User: The target is bacterial glutaredoxin-3.

Target sequence: MARDVTVYTTSTCPHCSHVKEFLSQKGVRFKEFNVADDERARDEMVRKTGRMAVPTIIVDGHVVVGFNRSELEKLLMQ

Starting antibody Fv: VH: QVQLVQSGAEVAKPGTSVKLSCKASGYDFTGYSIQWVKQRPGQGLEWIGTIYPLFNWTGYAQKFQGKATLTADKSSKTVYMHLSSLASEDSAVYYCARIGIEGIYGMDYWGQGTSVTVSS VL: DIVMTQSHLSMSTSLGDPVSITCKASQDINNELAWYQQKPGQSPRRLIYSASSRAIGVPDRFTGSGAGTDFTFTISSVQAEDLAVYYCQQSLRLPLTFGGGTKLEIK

Co-folded model of the target and the binder:
């Protein structure tokens, strides 16, 4: 089954580009929402996570806030 | 050097309003949210709300909905808190503090606080 | 809302002795907890973030531990300048919430 990966970002967020590069190097497809430009994505992120933070990555329903490489690698190995 | 400089002390009558300011310097203003925290004399810290200047997003504790309104001016790197319908329980010191946009490191820099006294 | 409880309003200790301050969250907050020190007449200062990481410039005698719901802040050898109120604060979900504070007094 395809992995469900969503990334919430802004254009000026330095760690956001690091997350996207990491996922791309791992060959992981993901949906990206820019929360600075997309009010619906902002509201959805707050509803799903209870916080306004970027980058936020959701891997098969599991929330990772910030670029936590070791946590992301753990989730992606499952 | 990161600084959050708050406006001066306020004395106000009940039923009026006040607007407090918090001017940021020494860092990328849009990379951080600004928190507002209330402390009544001899009491603990109470979170009021947050503003993200990058996209002008605000969130409030339920107790402060309708009482406090947060706004930001990106050109002056200043956040404002408007307190309405002032009452004696609004007499407190009000702090601003920043949290990085990742939201995980707590409030690393605090303003010096602004005293608000509501008296008849 | 996540309620943060510090069960002791005050604690009394002697210079040079260790002291531990506890904080309990009403639900699992993983490690999303910070500790603040507030000296009389001053703004709060962050000492610990992510439950156990020391902020820059914070002396080694200050440590934090715990995860989930139970957290501890420890001063290994209390010094005179440590006289303050200590607050925990969770960052997992809005609204952000503080513990009620624990005042450290020196005998």
């Amino acid at each position: 089954m395809a992995r469900d990966v969503t990334v919430y970002t802004t254009s000026t967020c330095p760690h956001c580009s690091h997350v996207k590069e990491f996922l791309s190097q791992k060959g992981v497809r993901f949906k990206e929402f820019n929360v600075a430009d997309d009010e619906r994505a902002r509201d959805e992120m707050v509803r799903k996570t209870g916080r306004m933070a970027v980058p936020t990555i959701i891997v098969d329903g599991h929330v990772v806030v910030g670029f936590n490489r070791s946590e992301l690698e753990k989730l992606l190995m499952q | 050097q990161v600084q959050l400089v708050q406006s001066g002390a306020e004395v106000a009558k009940p039923g009026t309003s006040v607007k407090l300011s918090c001017k940021a310097s020494g860092y990328d203003f849009t990379g951080y949210s600004i928190q507002w925290v209330k402390q009544r004399p001899g009491q603990g810290l109470e979170w009021i709300g947050t503003i993200y200047p990058l996209f002008n997003w605000t969130g409030y504790a339920q107790k402060f909905q309708g009482k406090a309104t947060l706004t930001a001016d990106k050109s002056s790197k200043t956040v404002y808190m408007h307190l309405s319908s002032l009452a004696s329980e609004d007499s407190a010191v009000y702090y601003c503090a920043r949290i990085g946009i990742e939201g995980i490191y707590g409030m690393d820099y605090w303003g010096q606080g602004t005293s608000v006294t509501v008296s008849s | 809302d996540i309620v943060m409880t510090q069960s002791h309003l005050s604690m009394s200790t002697s210079l040079g002795d260790p002291v531990s301050i506890t904080c309990k969250a009403s639900q699992d907050i993983n490690n999303e907890l910070a500790w603040y020190q507030q000296k009389p007449g001053q703004s709060p200062r962050r000492l610990i973030y992510s439950a156990s990481s020391r902020a820059i410039g914070v002396p080694d005698r200050f440590t934090g531990s715990g995860a989930g719901t139970d957290f501890t802040f420890t001063i290994s050898s209390v010094q005179a300048e440590d006289l303050a109120v200590y607050y925990c604060q969770q960052s997992l979900r809005l609204p952000l919430t503080f513990g009620g504070g624990t005042k450290l007094e020196i005998k």

Reply: All structures and outcomes here are model predictions, untested by experiment.

User: Numbering is sequential along each chain, with H: and L: marking the antibody's heavy and light chains and no prefix for the target. The first step is H:Y52F with H:L54V, in CDR-H2. H:Y52 packs against M52 and hydrogen-bonds to its backbone, while H:L54 grazes T10 and T12. Does this raise, lower or preserve binding?

Reply: It preserves predicted binding, so the starting design remains the running best. H:F52 loses the hydrogen bond but still lies against M52, H:V54 brushes only T12, and H:E102 gains a backbone hydrogen bond with V54. The ring may matter more than its hydroxyl.

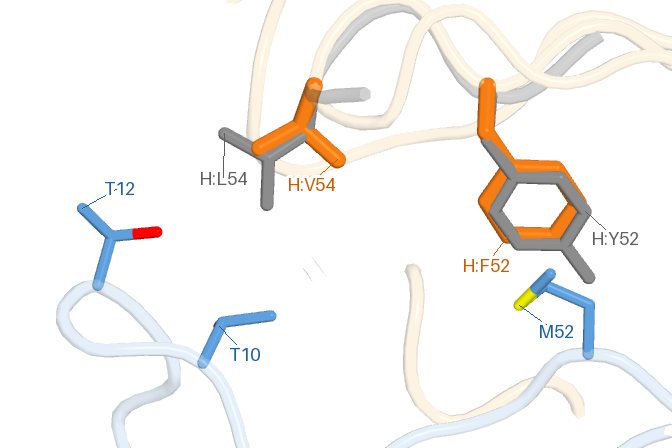
H:Y52F and H:L54V near T10, T12 and M52, with old side chains gray, new ones orange and target residues blue. These views use one predicted model apiece and draw its polar contacts as dashes; the text follows the consensus of the predictions, so the two can differ.

User: In CDR-L3, L:S91 hardly reaches R51, and the backbone of L:L92 hydrogen-bonds to it. What is the effect of L:S91Y with L:L92D?

Reply: Neutral, by prediction, and the pair is not kept. L:Y91 remains peripheral, while L:D92 retains the backbone bond and adds a salt bridge to R51. That bridge may only just repay the cost of taking the charges out of water.

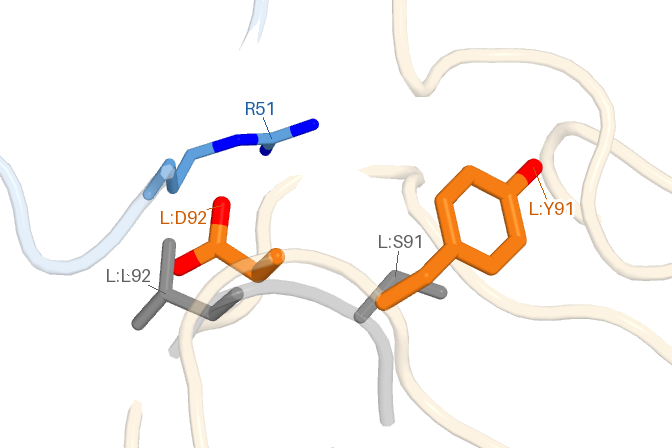
L:S91Y and L:L92D beside R51.

User: H:E102 in CDR-H3 rests against H15, and L:R93 hydrogen-bonds to the backbone of T49. Is H:E102L with L:R93L an improvement?

Reply: No, it is a large predicted regression, with no reliable binding pose. Two charged, hydrogen-bonding side chains become purely hydrophobic, and either loss could be responsible.

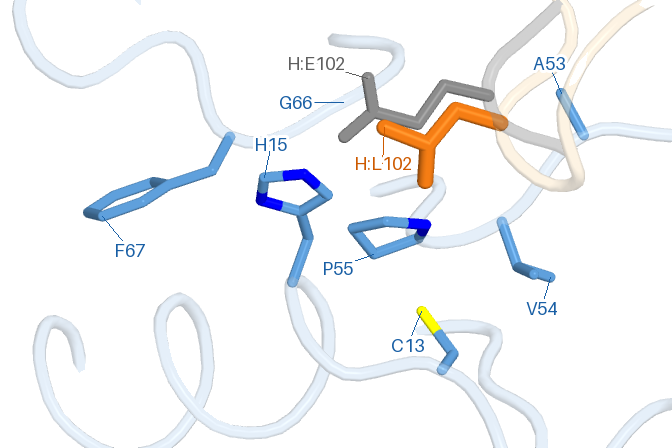
H:E102L with C13, H15, V54 and neighboring target residues.

User: H:I101 packs against V54 and shares a backbone hydrogen bond with it. L:L94 makes a backbone bond with G50 and leans on R51. Can H:I101Q with L:L94R out-bind the running best?

Reply: No, it is predicted to fall short, and its placement is uncertain. Glutamine may suit the hydrophobic V54 poorly, or the new arginine may repel R51.

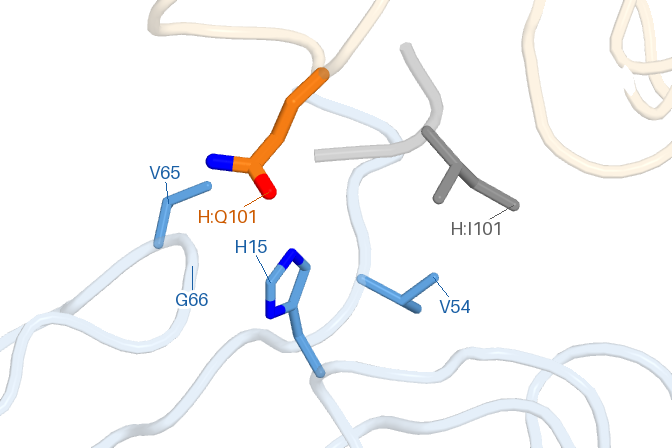
H:I101Q in an overlay with H15, V54, V65 and G66.

User: Next come H:Y52K, replacing the ring against M52, and H:G103N, at a glycine that skims R51 and A53. Is this variant expected to bind less well than the running best?

Reply: Yes, much weaker binding is predicted, and no dependable pose emerges. Lysine puts a charge against methionine, while asparagine may restrict the loop's shape. Their effects cannot be separated here.

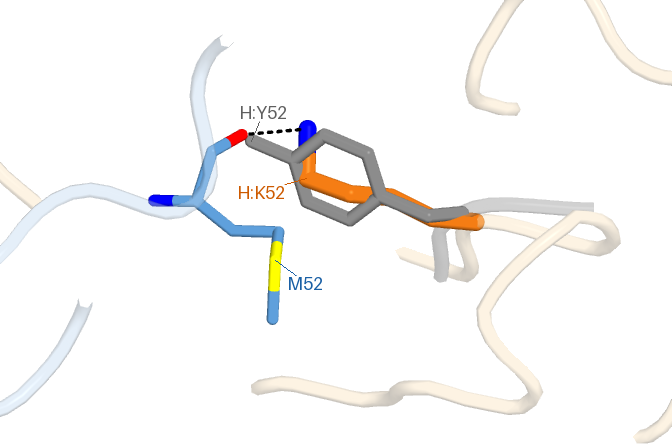
H:Y52K beside M52.

User: H:F55 in CDR-H2 sits against T10, V35, A36, R42 and M52. Say what H:F55Y does to the interaction when paired with H:Y52F at the neighboring M52 contact.

Reply: Nothing notable; the modelled interaction holds. H:Y55 keeps all those partners, and H:F52 again packs against M52 without the hydrogen bond. Both sites seem to accept either ring.

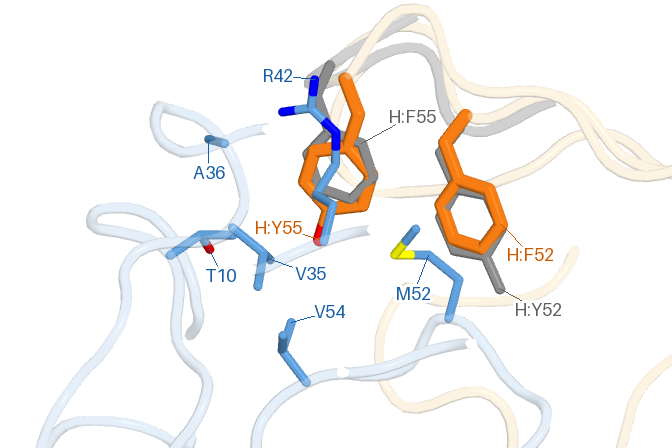
H:Y52F and H:F55Y with T10, V35, A36, R42, M52 and V54.

User: Now H:F55Y, in that same patch, comes with H:I101V, which shortens the side chain against V54. Is binding raised, lowered or preserved?

Reply: It is predicted to be preserved. H:V101 keeps both the packing and the backbone bond with V54, while H:Y55 retains only A36 and R42. The ring's wider contacts therefore look dispensable.

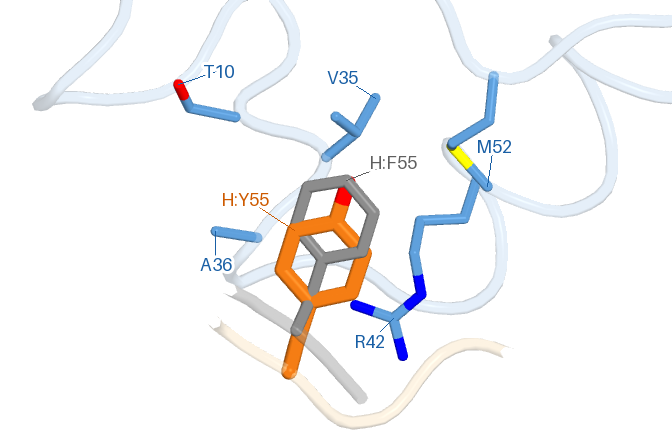
H:F55Y with T10, V35, A36, R42 and M52.

User: H:W57 in CDR-H2 covers V46 and M52, and L:R93 still bonds to the T49 backbone. How does H:W57M with L:R93N affect binding?

Reply: Negative, in the prediction, with no trustworthy pose. Methionine lacks tryptophan's broad, rigid face, and asparagine lacks arginine's reach and charge. Either could explain the decline.

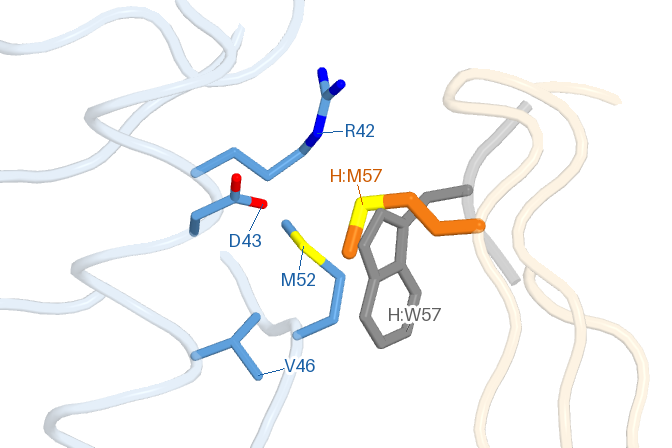
H:W57M with R42, D43, V46 and M52.

User: What about H:G103K with L:L94F? The glycine lies loosely by R51 and A53, and the leucine contacts G50 and R51. Is that an improvement?

Reply: No, predicted binding is neither better nor worse. L:F94 keeps its contacts and reaches M52, while H:K103 merely brushes H15. H:E102 also meets C13, and H:I104 meets A53. Both sites apparently have room for more bulk, but the extra packing brings no net gain.

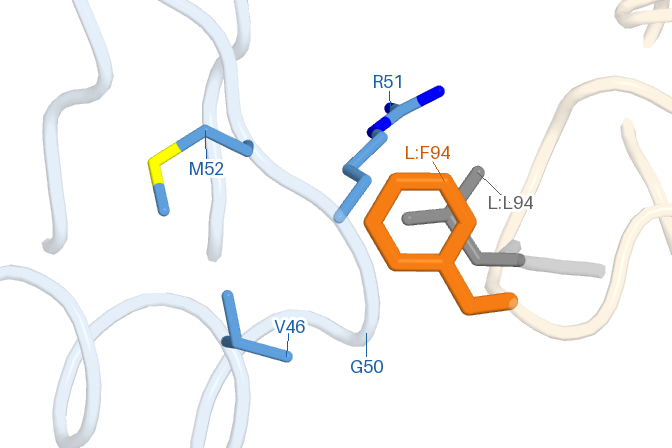
L:L94F with V46, G50, R51 and M52.

User: Can H:Y52R with H:F55Y, changing two rings that touch M52, out-bind the running best?

Reply: No, it falls far short in the prediction and has no settled pose. H:F55Y is tolerated alongside H:F52, which singles out the arginine. Together with the lysine result, this suggests that the spot against M52 suits an aromatic ring and rejects positive charge, perhaps also because R51 is close.

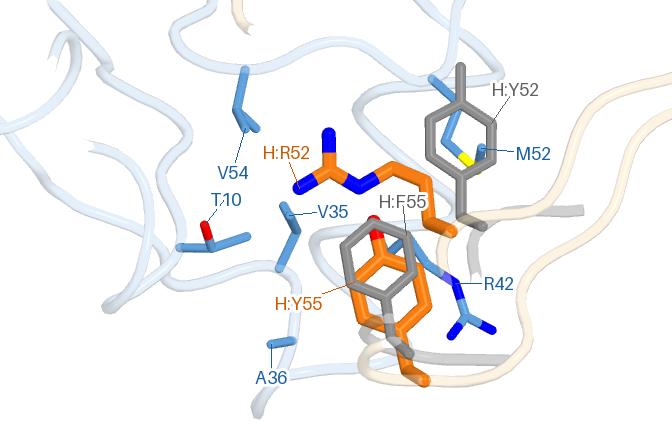
H:Y52R and H:F55Y with T10, V35, A36, R42, M52 and V54.

User: Neither H:I99 in CDR-H3 nor L:N30 in CDR-L1 makes steady contact with the target. Is H:I99E with L:N30Q expected to bind less well than the running best?

Reply: No, better binding is predicted, and this becomes the running best. H:E99 forms a salt bridge with R51, and the longer L:Q30 reaches E71 and hydrogen-bonds to the V63 backbone. R51 changes partners, losing its bridge to L:E32 and its bond to L:L92 while gaining a hydrogen bond with H:Y52. H:F55 and the H:E102 backbone also engage V54. The gain may come from a better-held R51, the new light-chain contacts, or both.

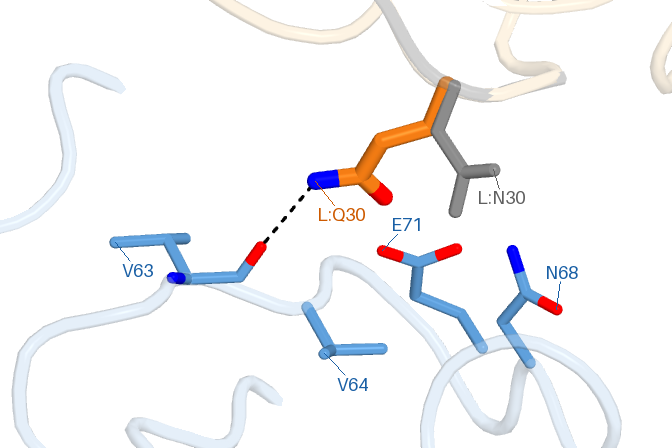
L:N30Q in an overlay with V63, V64, N68 and E71.

User: On this background, L:L92 lightly touches R51 and V65, and L:R93 bonds to the T49 backbone. Say what L:L92N with L:R93D does to the interaction.

Reply: It is predicted to loosen it greatly, leaving the pose unresolved. Aspartate cannot donate arginine's hydrogen bond to a backbone carbonyl, a plausible cause, though losing the leucine may contribute.

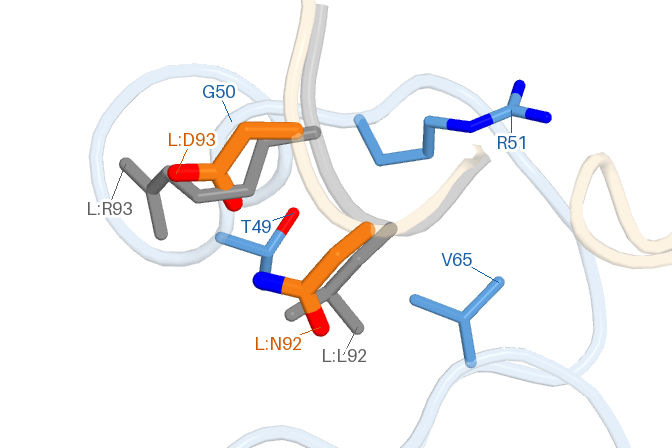
L:L92N and L:R93D in an overlay with T49, G50, R51 and V65.

User: In CDR-H3, H:I101 holds V54 through packing and a backbone bond, and H:I104 rests on V65. Does H:I101L with H:I104P raise, lower or preserve binding?

Reply: It raises predicted binding, and both replacements carry forward. H:L101 keeps its hold on V54 and adds M52 and A53, while H:P104 contacts R51, A53 and V65. H:G103 gains a backbone bond with V54, and H:E102 meets C13 and bonds to the H15 backbone, although H:F55 lets go of T10, V35 and V54. Leucine's shape and proline's rigidity may together seat the loop more closely.

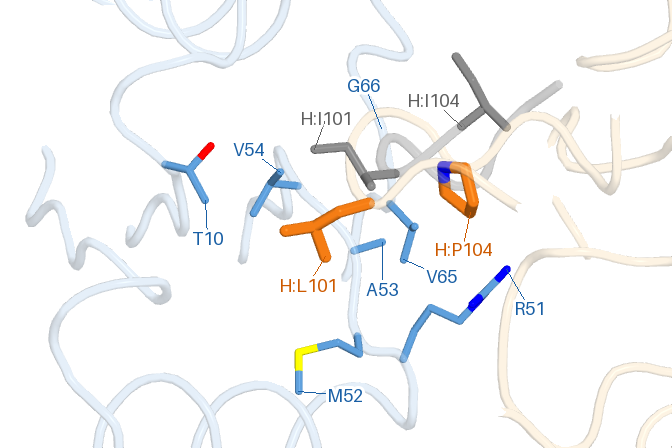
H:I101L and H:I104P with R51, M52, A53, V54, V65 and nearby target residues.

User: The L:S91 backbone now hydrogen-bonds to R51, and L:R93 lies against G50. What is the effect of L:S91P with L:R93Y?

Reply: Negative, strongly so by prediction. L:P91 keeps the backbone bond, but L:Y93 only skims T49, G50 and R51. H:L101 loses M52, H:P104 loses R51 and H:G103 loses a backbone bond with G66, while H:F55 regains V35. A poorer fit in CDR-L3 may unsettle CDR-H3 too.

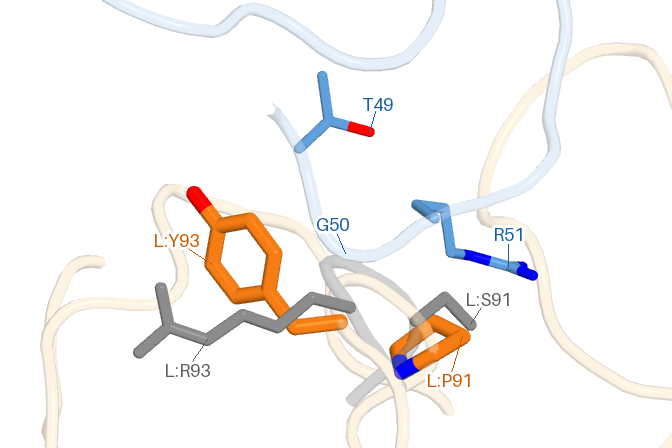
L:S91P and L:R93Y with T49, G50 and R51.

User: H:M107 in CDR-H3 has no steady target contact, and L:S91 has its backbone bond to R51. Is H:M107L with L:S91T an improvement?

Reply: Yes, a predicted improvement, and it becomes the running best. H:L107 stays clear of the target and L:T91 keeps the same bond, while the H:G103 bond with G66 and the packing of L:L94 against R51 disappear. These contacts do not explain the gain, which might reflect better support of the loops.

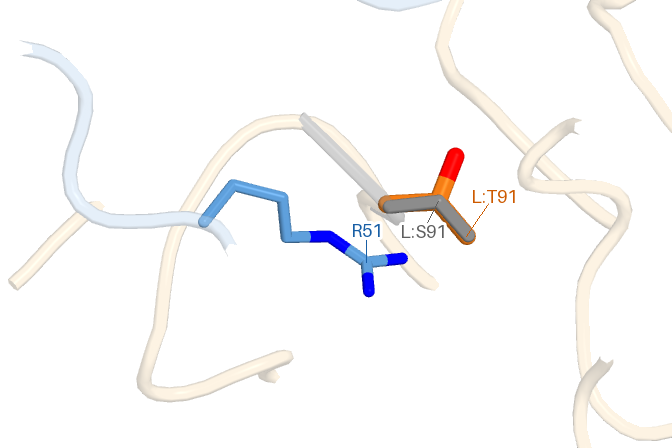
L:S91T beside R51.

User: Which design is best overall?

Reply: The one carrying H:I99E, H:I101L, H:I104P, H:M107L, L:N30Q and L:S91T. It is predicted to bind far better than the start, with a confidently modelled interface.

Final sequence: VH: QVQLVQSGAEVAKPGTSVKLSCKASGYDFTGYSIQWVKQRPGQGLEWIGTIYPLFNWTGYAQKFQGKATLTADKSSKTVYMHLSSLASEDSAVYYCAREGLEGPYGLDYWGQGTSVTVSS VL: DIVMTQSHLSMSTSLGDPVSITCKASQDIQNELAWYQQKPGQSPRRLIYSASSRAIGVPDRFTGSGAGTDFTFTISSVQAEDLAVYYCQQTLRLPLTFGGGTKLEIK

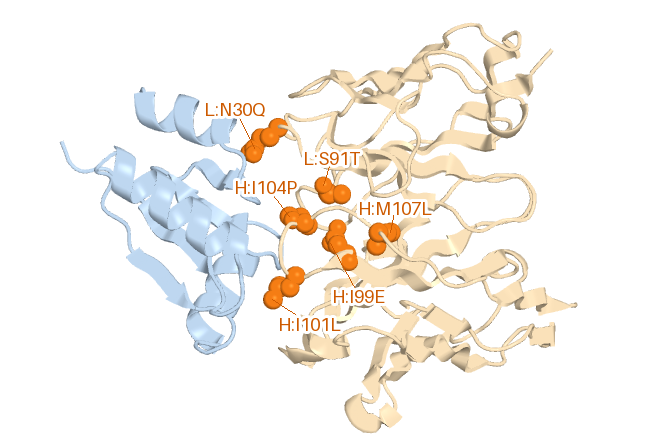
The whole final complex, with the target pale blue, the binder pale orange and side chains that differ from the start as orange spheres.

User: What does this target want from a binder?

Reply: The predictions favor a close fit around the loop from G50 to V54. R51 is held by an acid at H:99, the H:Y52 side chain and the L:T91 backbone, whereas an acid at L:92 shows no benefit in its pairing. M52 and its surroundings suit aromatic rings at H:52, H:55 and H:57. A53, V54 and V65 suit the nonpolar H:L101 and H:P104, with backbone bonds from H:L101 and H:G103 to V54. Around the edges, H:E102 and H:Y105 engage H15, L:Q30 reaches V63 and E71, and L:R93 and L:L94 meet G50.

The predictions argue against positive charge at H:52. They also favor keeping L:R93, since every variant replacing it fares worse, and suggest caution about removing H:W57 or H:E102 or putting glutamine at H:101 or arginine at L:94. Those replacements all come in pairs, so their individual effects remain inferences.